Scientist: The target is the bacterial phosphocarrier protein HPr: MLERKITIQNKLGIHARPASLLAKEAIKFKSQCFVIKKGNKFNCKSIMSILSMGGKQGEEVSLEILGEDEREAFESLIALFESNFGE

The starting antibody Fv, numbered sequentially along each chain, is: VH: EVQLVESGAEVKKPGSSVKVSCKASGDTSRFKAVSWVRQAPGQGLEWMGGIIPIVGTANYAQKFQGRVTITADESTSTAYMELSSLRSEDTAVYYCARVGLLVIKGNKVRYALDVWGQGTTVTVSS VL: QSALTQPASVSGSLGQSVTISCTGSSSYFGDDNSLSWYQQHPGKAPNLMIYDTNRASGVSNRFSGSKSGNTASLTISGLQAEDEADYYCSSVKNFTNAVFGGGTKLTVL

Predicted structure:
């Protein structure tokens, strides 16, 4: 399992477009992929789960990845967060 | 394994610009971020900026803000660094390096420049 | 001026140990910053040696790193001639945020 804290920097937070990009990328991997916000787990492979998490600019979340391809999954998903999903 | 190959040496006049390429080969799925680092003759390493190719997000050291442009083409696994308004002080070796994720104790990750290109010598002479 | 401060040079005799320090402001030593060390021989690209307290793959156990407060240290034990090189510390916060120290020339006597 790999984990790291991330600060959301998107001005509009994690709305439909970031959520779609995250889910589309996460689905490529066999690993379990979660975002942790205030102790709650949200499935990165589900757009609806990510949207229910919300996430505003400046909020801190944790990325948590577990599986046989966890390193590759982690690199891909954290790159999306750090690039602000292209926004 | 990832390998980085940079474009060839360049000789430039003051006031011109230079664009150096950095092509990744091997396991390019592990090529998620690139830094550019320069080194003037007899001097230390100087971080210029970096890019995340997936959406083209770049960040620059304040010293180079406004003169450097870092871009990438994810489809060819190639990053580019362009430095404009060249001066003699810009004579240096320009390295590209992959920023890799490394696992540490407690299931945490760290970042490091773990794969380096061979360097591109840029000479600016009047 | 470099963001991270290193001694300009250090020296040691064959078989001895040396320690190279790296200091800076707290913004470079946060919980998520990676403090890493690079070795560079003349005419060669830098090579990653240490990240925090961990050795990079293939690096001899004679190299060790430590980090405490706003200081990181590289210790090289059992000095060998091939250890003569320039050493740089770096603080890497994320994929697109890094700084380097000014570098330290190690001379093996």
């Amino acid at each position: 399992m790999l984990e790291r804290k991330i600060t959301i920097q998107n001005k509009l937070g994690i709305h439909a477009r970031p959520a779609s990009l995250l889910a589309k990328e996460a689905i490529k991997f066999k690993s379990q992929c979660f975002v942790i916000k205030k102790g709650n787990k949200f499935n990165c492979k589900s757009i609806m789960s990510i949207l229910s998490m919300g996430g505003k600019q400046g909020e801190e979340v944790s990325l948590e990845i577990l599986g046989e391809d966890e390193r590759e999954a982690f690199e891909s998903l954290i790159a999306l967060f750090e690039s602000n999903f292209g926004e | 394994e990832v390998q980085l190959v940079e474009s060839g040496a360049e000789v430039k006049k003051p006031g011109s610009s230079v664009k150096v390429s950095c092509k990744a080969s091997g396991d390019t799925s592990r090529f998620k971020a690139v830094s550019w680092v320069r080194q003037a003759p007899g001097q230390g390493l100087e971080w210029m900026g970096g890019i995340i190719p997936i959406v083209g997000t770049a960040n620059y050291a304040q010293k180079f803000q406004g003169r450097v442009t870092i871009t990438a083409d994810e489809s060819t696994s190639t990053a580019y660094m362009e430095l404009s308004s060249l001066r003699s002080e810009d004579t240096a070796v320009y390295y590209c390096a992959r920023v890799g994720l490394l696992v540490i104790k407690g299931n945490k990750v760290r970042y490091a420049l773990d794969v380096w290109g061979q360097g591109t010598t840029v000479t600016v002479s009047s | 001026q470099s963001a991270l401060t290193q001694p300009a040079s250090v020296s040691g005799s064959l078989g001895q140990s040396v320690t190279i320090s790296c200091t800076g402001s707290s913004s470079y030593f946060g919980d998520d910053n990676s403090l890493s060390w690079y070795q560079q021989h003349p005419g060669k690209a830098p090579n990653l040696m240490i990240y925090d307290t961990n050795r990079a793959s293939g690096v001899s156990n004679r190299f060790s790193g430590s980090k405490s407060g706003n200081t990181a240290s590289l210790t090289i034990s059992g000095l060998q001639a091939e250890d003569e090189a320039d050493y740089y510390c770096s603080s890497v916060k994320n994929f697109t945020n890094a700084v380097f120290g000014g570098g330290t020339k190690l001379t093996v006597l």

Colleague: Every structure and binding outcome here comes from prediction, not measurement.

Scientist: Take heavy L101P/N107R. Heavy L101 rests against target F74 and E75, its backbone hydrogen-bonding to R71, while heavy N107 touches target M1 and pairs backbones with E3. Is predicted binding stronger or weaker?

Colleague: Much weaker. No reliable bound arrangement emerges. Proline may distort this loop, CDR-H3, but the pair cannot show which swap is responsible.

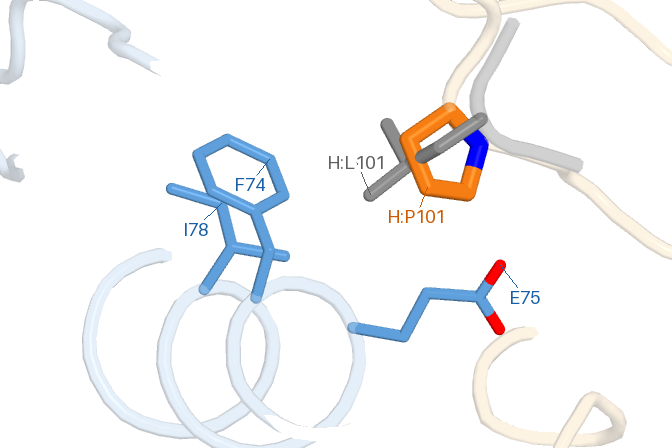
Heavy L101P is shown near target F74, E75 and I78, with the old side chain gray, the new one orange and target residues blue. Dashes in these pictures mark polar contacts in a single prediction; only those that persist from model to model count as bonds in the text.

Scientist: With heavy L101P alone, replacing that leucine against target F74 and E75, would the model hold on more firmly?

Colleague: No, less firmly. Proline keeps only target E75, and heavy T57 loses target S83. Its rigid ring probably cannot match leucine's reach.

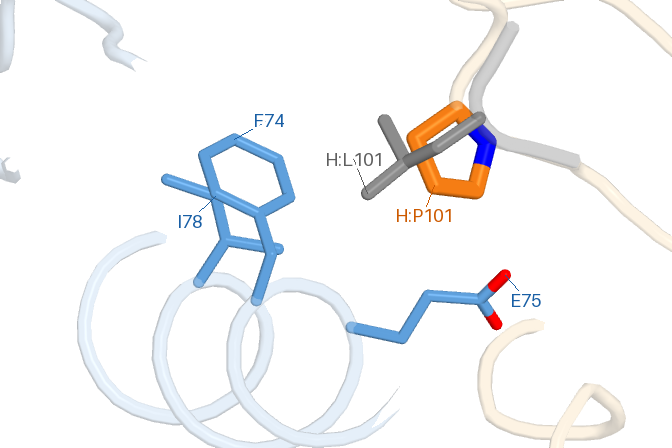
Heavy L101P is shown with target F74, E75 and I78.

Scientist: Heavy T57 hydrogen-bonds to the backbone of target S83, and heavy V103 touches target L2. Does heavy T57Q/V103L leave predicted binding intact?

Colleague: Yes, essentially untouched, so the template stays. Glutamine touches target S83 without the bond, leucine adds target R71, and heavy N107 loses target M1 and E3. Gains and losses may cancel.

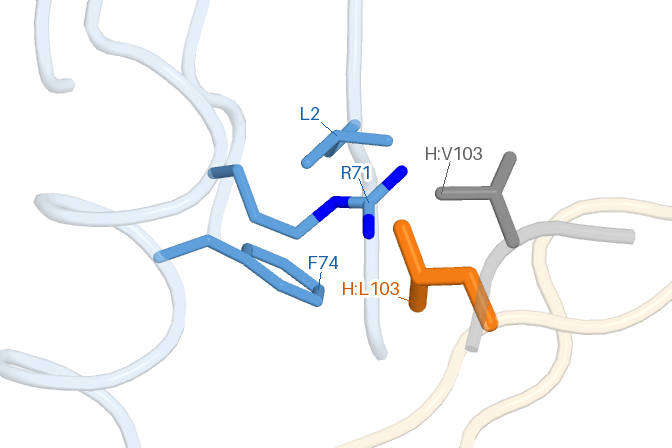
Heavy V103L is shown with target L2, R71 and F74.

Scientist: Heavy V103T changes only that valine beside target L2. Is this variant predicted to bind more tightly than the template?

Colleague: Yes, more tightly, and it becomes the template. Threonine just grazes target R71, while the heavy L101 backbone gains a hydrogen bond to target E75. A small polar side chain may suit this charged edge, though some contacts elsewhere disappear.

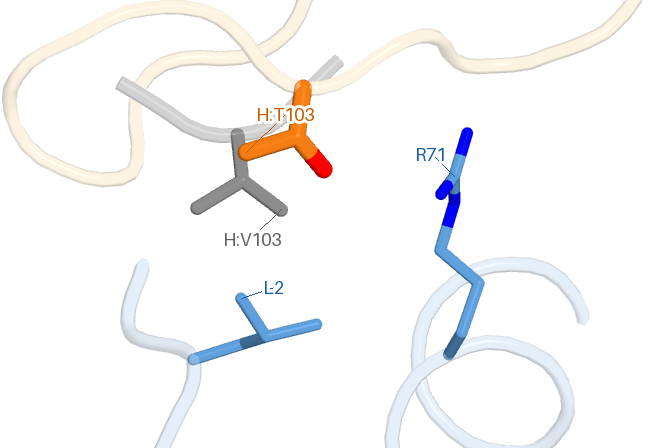
Heavy V103T is shown with target L2 and R71.

Scientist: Heavy R30 forms a salt bridge with target E75 and touches R71 and E72; heavy N107 now skims target M1 and L2. Is the binder improved by heavy R30H/N107L?

Colleague: It appears not; predicted binding worsens greatly. Histidine touches target E72 and hydrogen-bonds to E75, and leucine meets target M1. Losing the salt bridge may matter, but neither swap is isolated.

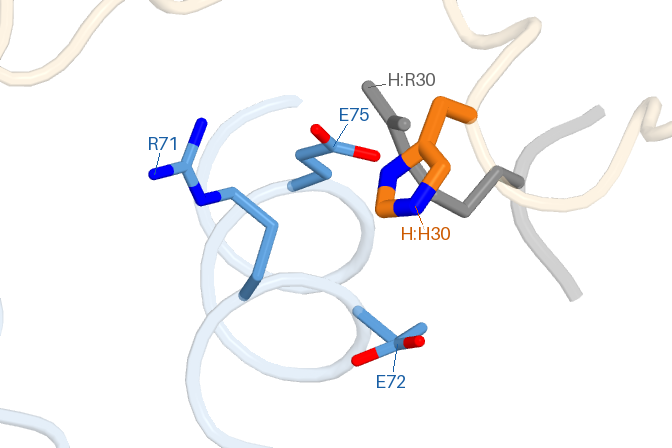
Heavy R30H is shown with target R71, E72 and E75.

Scientist: Would heavy L101K, replacing the leucine on target F74 and E75, help or hurt the modelled interaction?

Colleague: Hurt, badly. The complex has no dependable placement. Despite the nearby glutamate, a charge probably fits poorly against the ring of target F74.

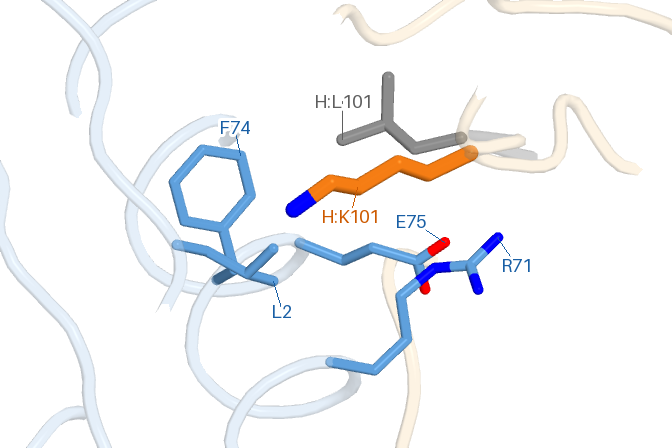
Heavy L101K, laid onto the earlier design's pose, is shown with target L2, R71, F74 and E75.

Scientist: Light F95 lies against target I78, A79 and E82, its backbone hydrogen-bonding to E82. Does light F95N make predicted binding stronger or weaker?

Colleague: Far weaker, with no trustworthy bound structure. Small, polar asparagine is probably poor cover for this largely nonpolar stretch of helix.

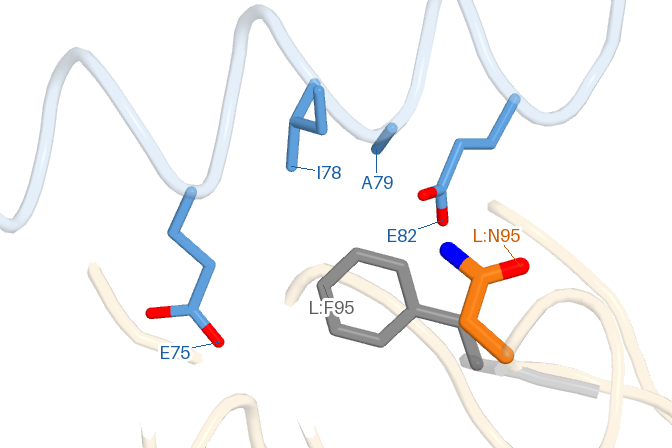
Light F95N is shown with target E75, I78, A79 and E82.

Scientist: Heavy T103 grazes target R71, and light F95 covers target I78, A79 and E82. With heavy T103Y/light F95K, would the model hold on more firmly?

Colleague: No, less firmly. Tyrosine finds no lasting partner, and lysine only brushes target E75, A79 and E82. Heavy I104 gains target L2 and F74, but the lost helix packing may outweigh that. Either swap could contribute.

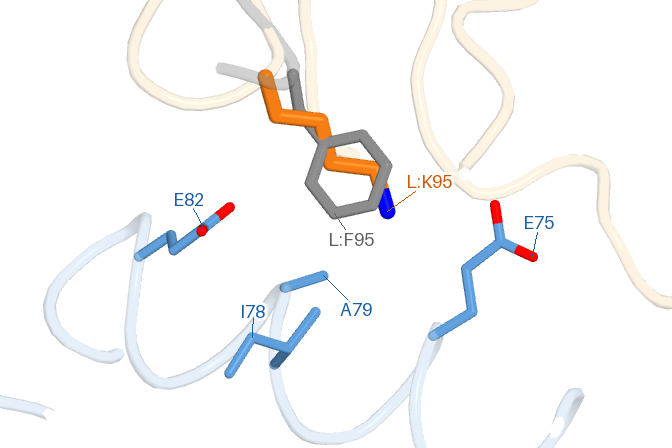
Light F95K is shown with target E75, I78, A79 and E82.

Scientist: Heavy V55 sits against target S83, F85 and G86. Does heavy V55T leave predicted binding intact?

Colleague: Yes, and it improves it, so the swap joins the template. Threonine keeps those contacts and hydrogen-bonds to target S83, while heavy T103 settles against target L2. A polar group probably suits this helix end better than valine's methyl.

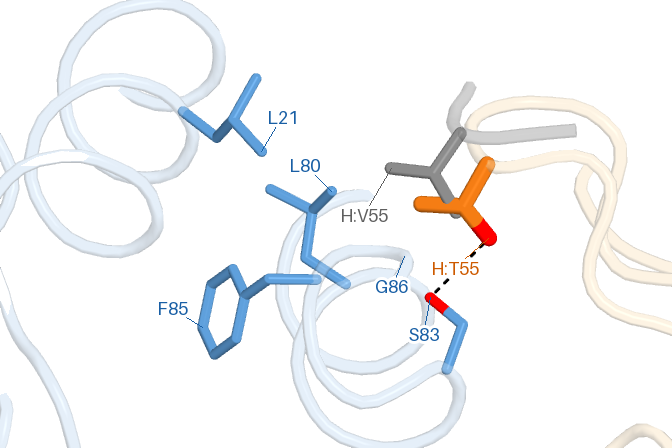
Heavy V55T is shown with target L21, L80, S83, F85 and G86.

Scientist: Heavy L101 touches target F74 and E75, with a backbone bond to E75. Is heavy L101Y predicted to bind more tightly than the template?

Colleague: No; binding is much weaker. Tyrosine reaches target I78 too, and its backbone bonds to R71 instead. However, light F95 loses its bond to target E82, and heavy T103 leaves target L2. The bulky ring may displace its neighbours.

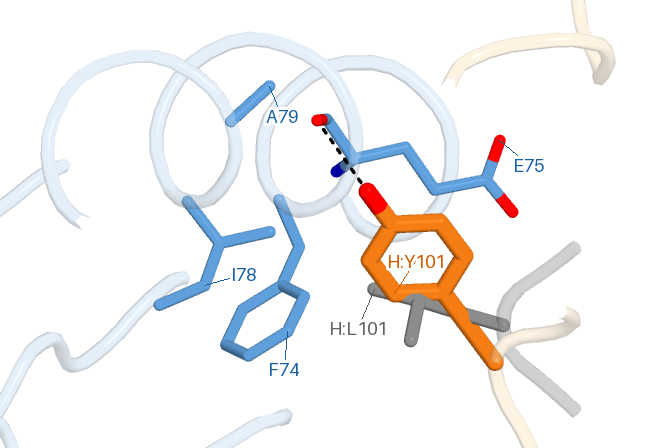
Heavy L101Y is shown with target F74, E75, I78 and A79.

Scientist: Heavy N107 touches target M1 and pairs backbones with E3; light F95 covers target I78, A79 and E82. Is the binder improved by heavy N107Y/light F95L?

Colleague: It appears so in the prediction, and both swaps enter the template. Those contacts survive, tyrosine also leans on target E3, and the heavy V109 backbone gains bonds to target E3 and R4. Closer pairing with that strand may outweigh losses such as heavy K32's bond to target S76, though neither swap can be credited alone.

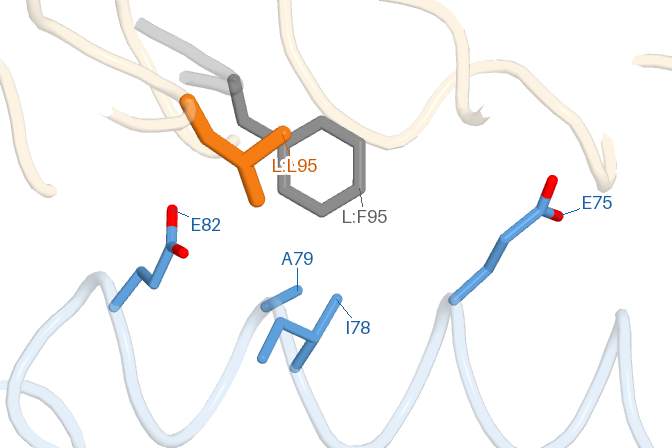
Light F95L is shown with target E75, I78, A79 and E82.

Scientist: Besides those backbone bonds, heavy V109 nestles among target L2, E3, R4 and F74. Would heavy V109N help or hurt the modelled interaction?

Colleague: Hurt, severely. Asparagine touches only target R4, and heavy Y107 also loses its backbone pairing with target E3. Valine's nonpolar, strand-favoring side chain probably holds the loop in register.

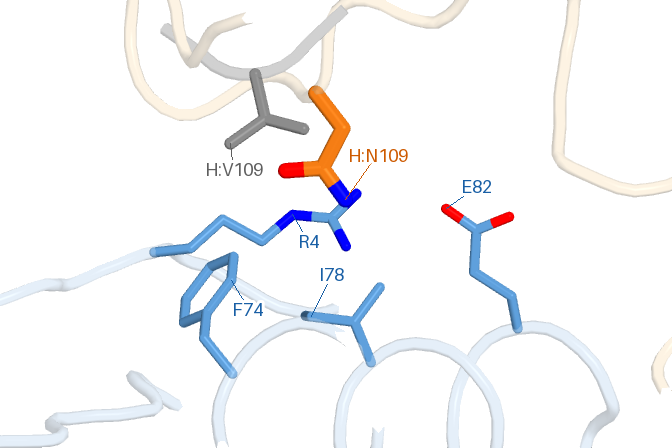
Heavy V109N is shown with target R4, F74, I78 and E82, with the old binder laid onto the new pose.

Scientist: Heavy Y111 touches and hydrogen-bonds to target R4 and E82. Is predicted binding stronger or weaker with heavy Y111H?

Colleague: Neither; about equal, and the template keeps tyrosine. Histidine makes both bonds and rests against target R4 and I78, suggesting that either polar ring can bridge this charged pair.

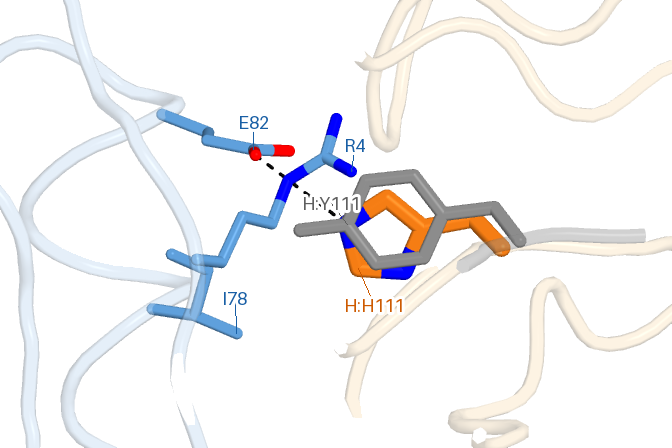
Heavy Y111H is shown with target R4, I78 and E82.

Scientist: Heavy T55 hydrogen-bonds to target S83 and touches G86. With heavy T55H, would the model hold on more firmly?

Colleague: No, about as firmly as before, so threonine stays. Histidine contacts target S83, F85 and G86 without the bond, and light L95 loses target I78 and A79. That particular hydrogen bond seems dispensable.

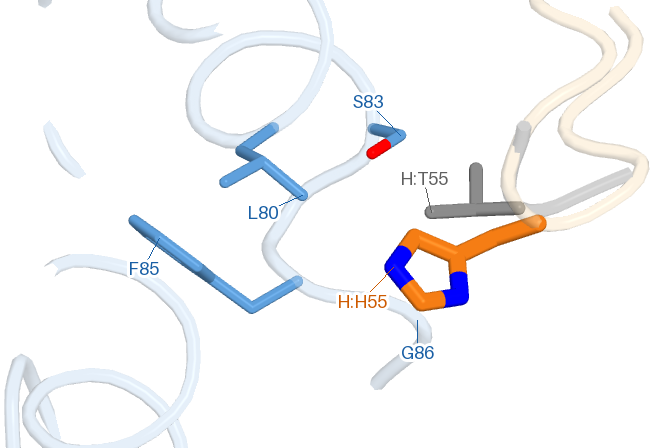
Heavy T55H is shown with target L80, S83, F85 and G86.

Scientist: Heavy Y111 bridges target R4 and E82, while light D31 scarcely reaches target K5. Does heavy Y111K/light D31I leave predicted binding intact?

Colleague: No, it sharply impairs binding. Lysine forms a salt bridge with target E82 but sits near positive R4, and isoleucine has no stable contact. Heavy Y107 loses its backbone pairing too. Repulsion may unsettle the loop, though the swaps' effects are not separated.

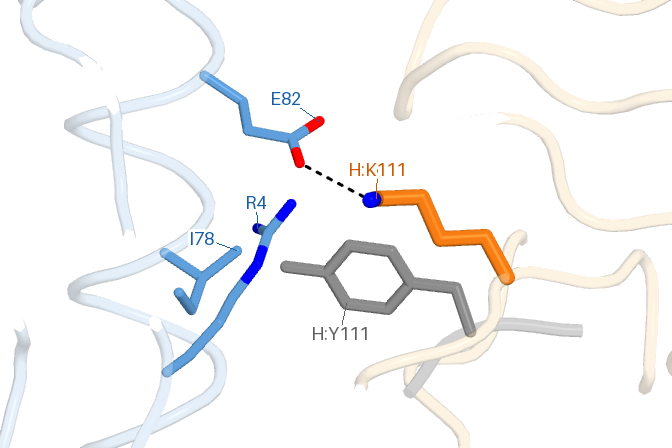
Heavy Y111K is shown with target R4, I78 and E82.

Scientist: Light L95 covers target I78, A79 and E82. Is light L95W predicted to bind more tightly than the template?

Colleague: No; binding is far weaker. Tryptophan keeps the same contacts, and only heavy V109's packing against target E3 goes. It may be too bulky, but the contacts don't explain so large a drop.

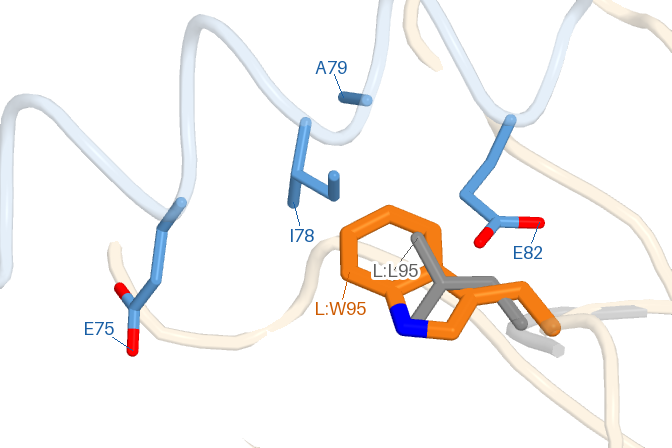
Light L95W is shown with target E75, I78, A79 and E82.

Scientist: Heavy T57 bonds to the backbone of target S83, and heavy V109 grips target L2, E3, R4 and F74. Is the binder improved by heavy T57Y/V109R?

Colleague: It appears not; predicted binding worsens greatly. Tyrosine touches target S83 without bonding. Arginine keeps target F74 and forms a salt bridge with E82, but leaves the strand. The new charge pair probably cannot repay the combined losses.

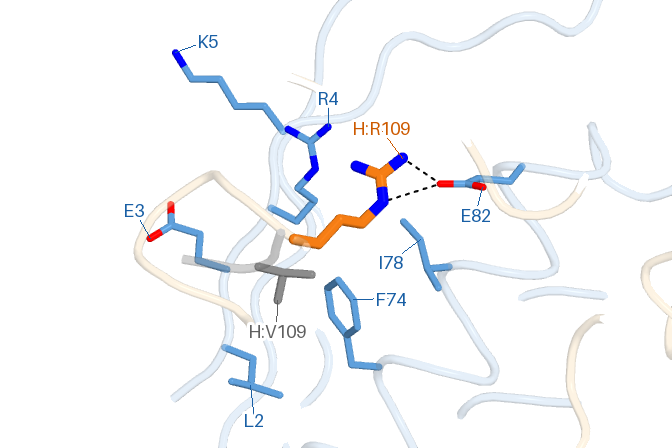
Heavy V109R is shown with target L2, E3, R4, F74 and E82.

Scientist: Heavy T103 lightly brushes target L2 and R71. Would heavy T103Y alone help or hurt the modelled interaction?

Colleague: Hurt. Tyrosine presses against both and hydrogen-bonds to target E75, but heavy Y107 and V109 lose contacts with target E3. The large ring may lever the loop away from the strand.

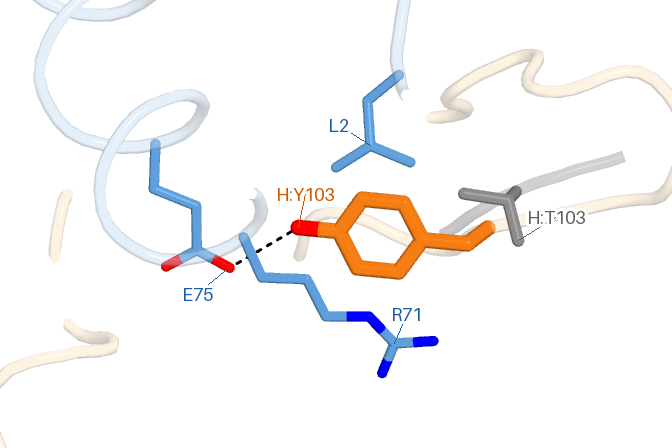
Heavy T103Y is shown with target L2, R71 and E75.

Scientist: Which design comes out best overall?

Colleague: The one carrying heavy V55T/V103T/N107Y and light F95L. It has a confidently modelled interface and is predicted to bind far better than the start: VH: EVQLVESGAEVKKPGSSVKVSCKASGDTSRFKAVSWVRQAPGQGLEWMGGIIPITGTANYAQKFQGRVTITADESTSTAYMELSSLRSEDTAVYYCARVGLLTIKGYKVRYALDVWGQGTTVTVSS VL: QSALTQPASVSGSLGQSVTISCTGSSSYFGDDNSLSWYQQHPGKAPNLMIYDTNRASGVSNRFSGSKSGNTASLTISGLQAEDEADYYCSSVKNLTNAVFGGGTKLTVL

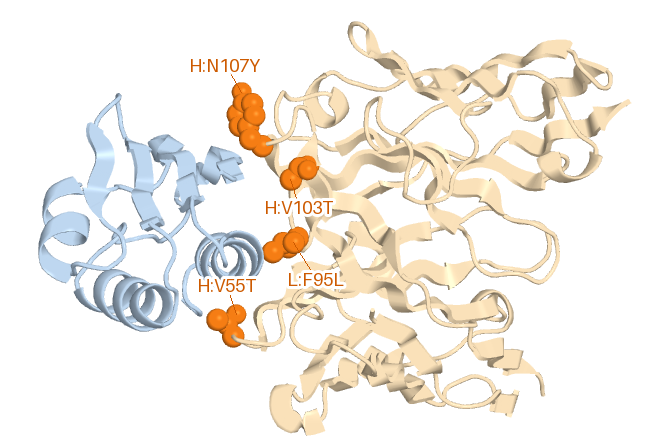
The whole final complex is shown with the target pale blue, the binder pale orange and the side chains that differ from the start as orange spheres.

Scientist: So what does this target want from a binder?

Colleague: The predictions favor moderately sized nonpolar side chains at the core: leucine at heavy 101 against target F74, leucine at light 95 over target I78 and A79, where phenylalanine also serves, and valine at heavy 109 beside target L2 and F74. They also favor backbone pairing of heavy Y107 and V109 with target E3.

Around that core, they favor small, polar threonine at heavy 103, threonine or histidine at heavy 55 near target S83, and tyrosine or histidine at heavy 111 between target R4 and E82. Heavy R30's salt bridge to target E75 looks worth keeping, and lysine at heavy 111 worth avoiding, though both lessons rest on paired swaps.

They disfavor proline at heavy 101 and charged, small polar or oversized side chains in the core. Extra contacts tend not to improve predicted binding when they cost the pairing with the target's first strand.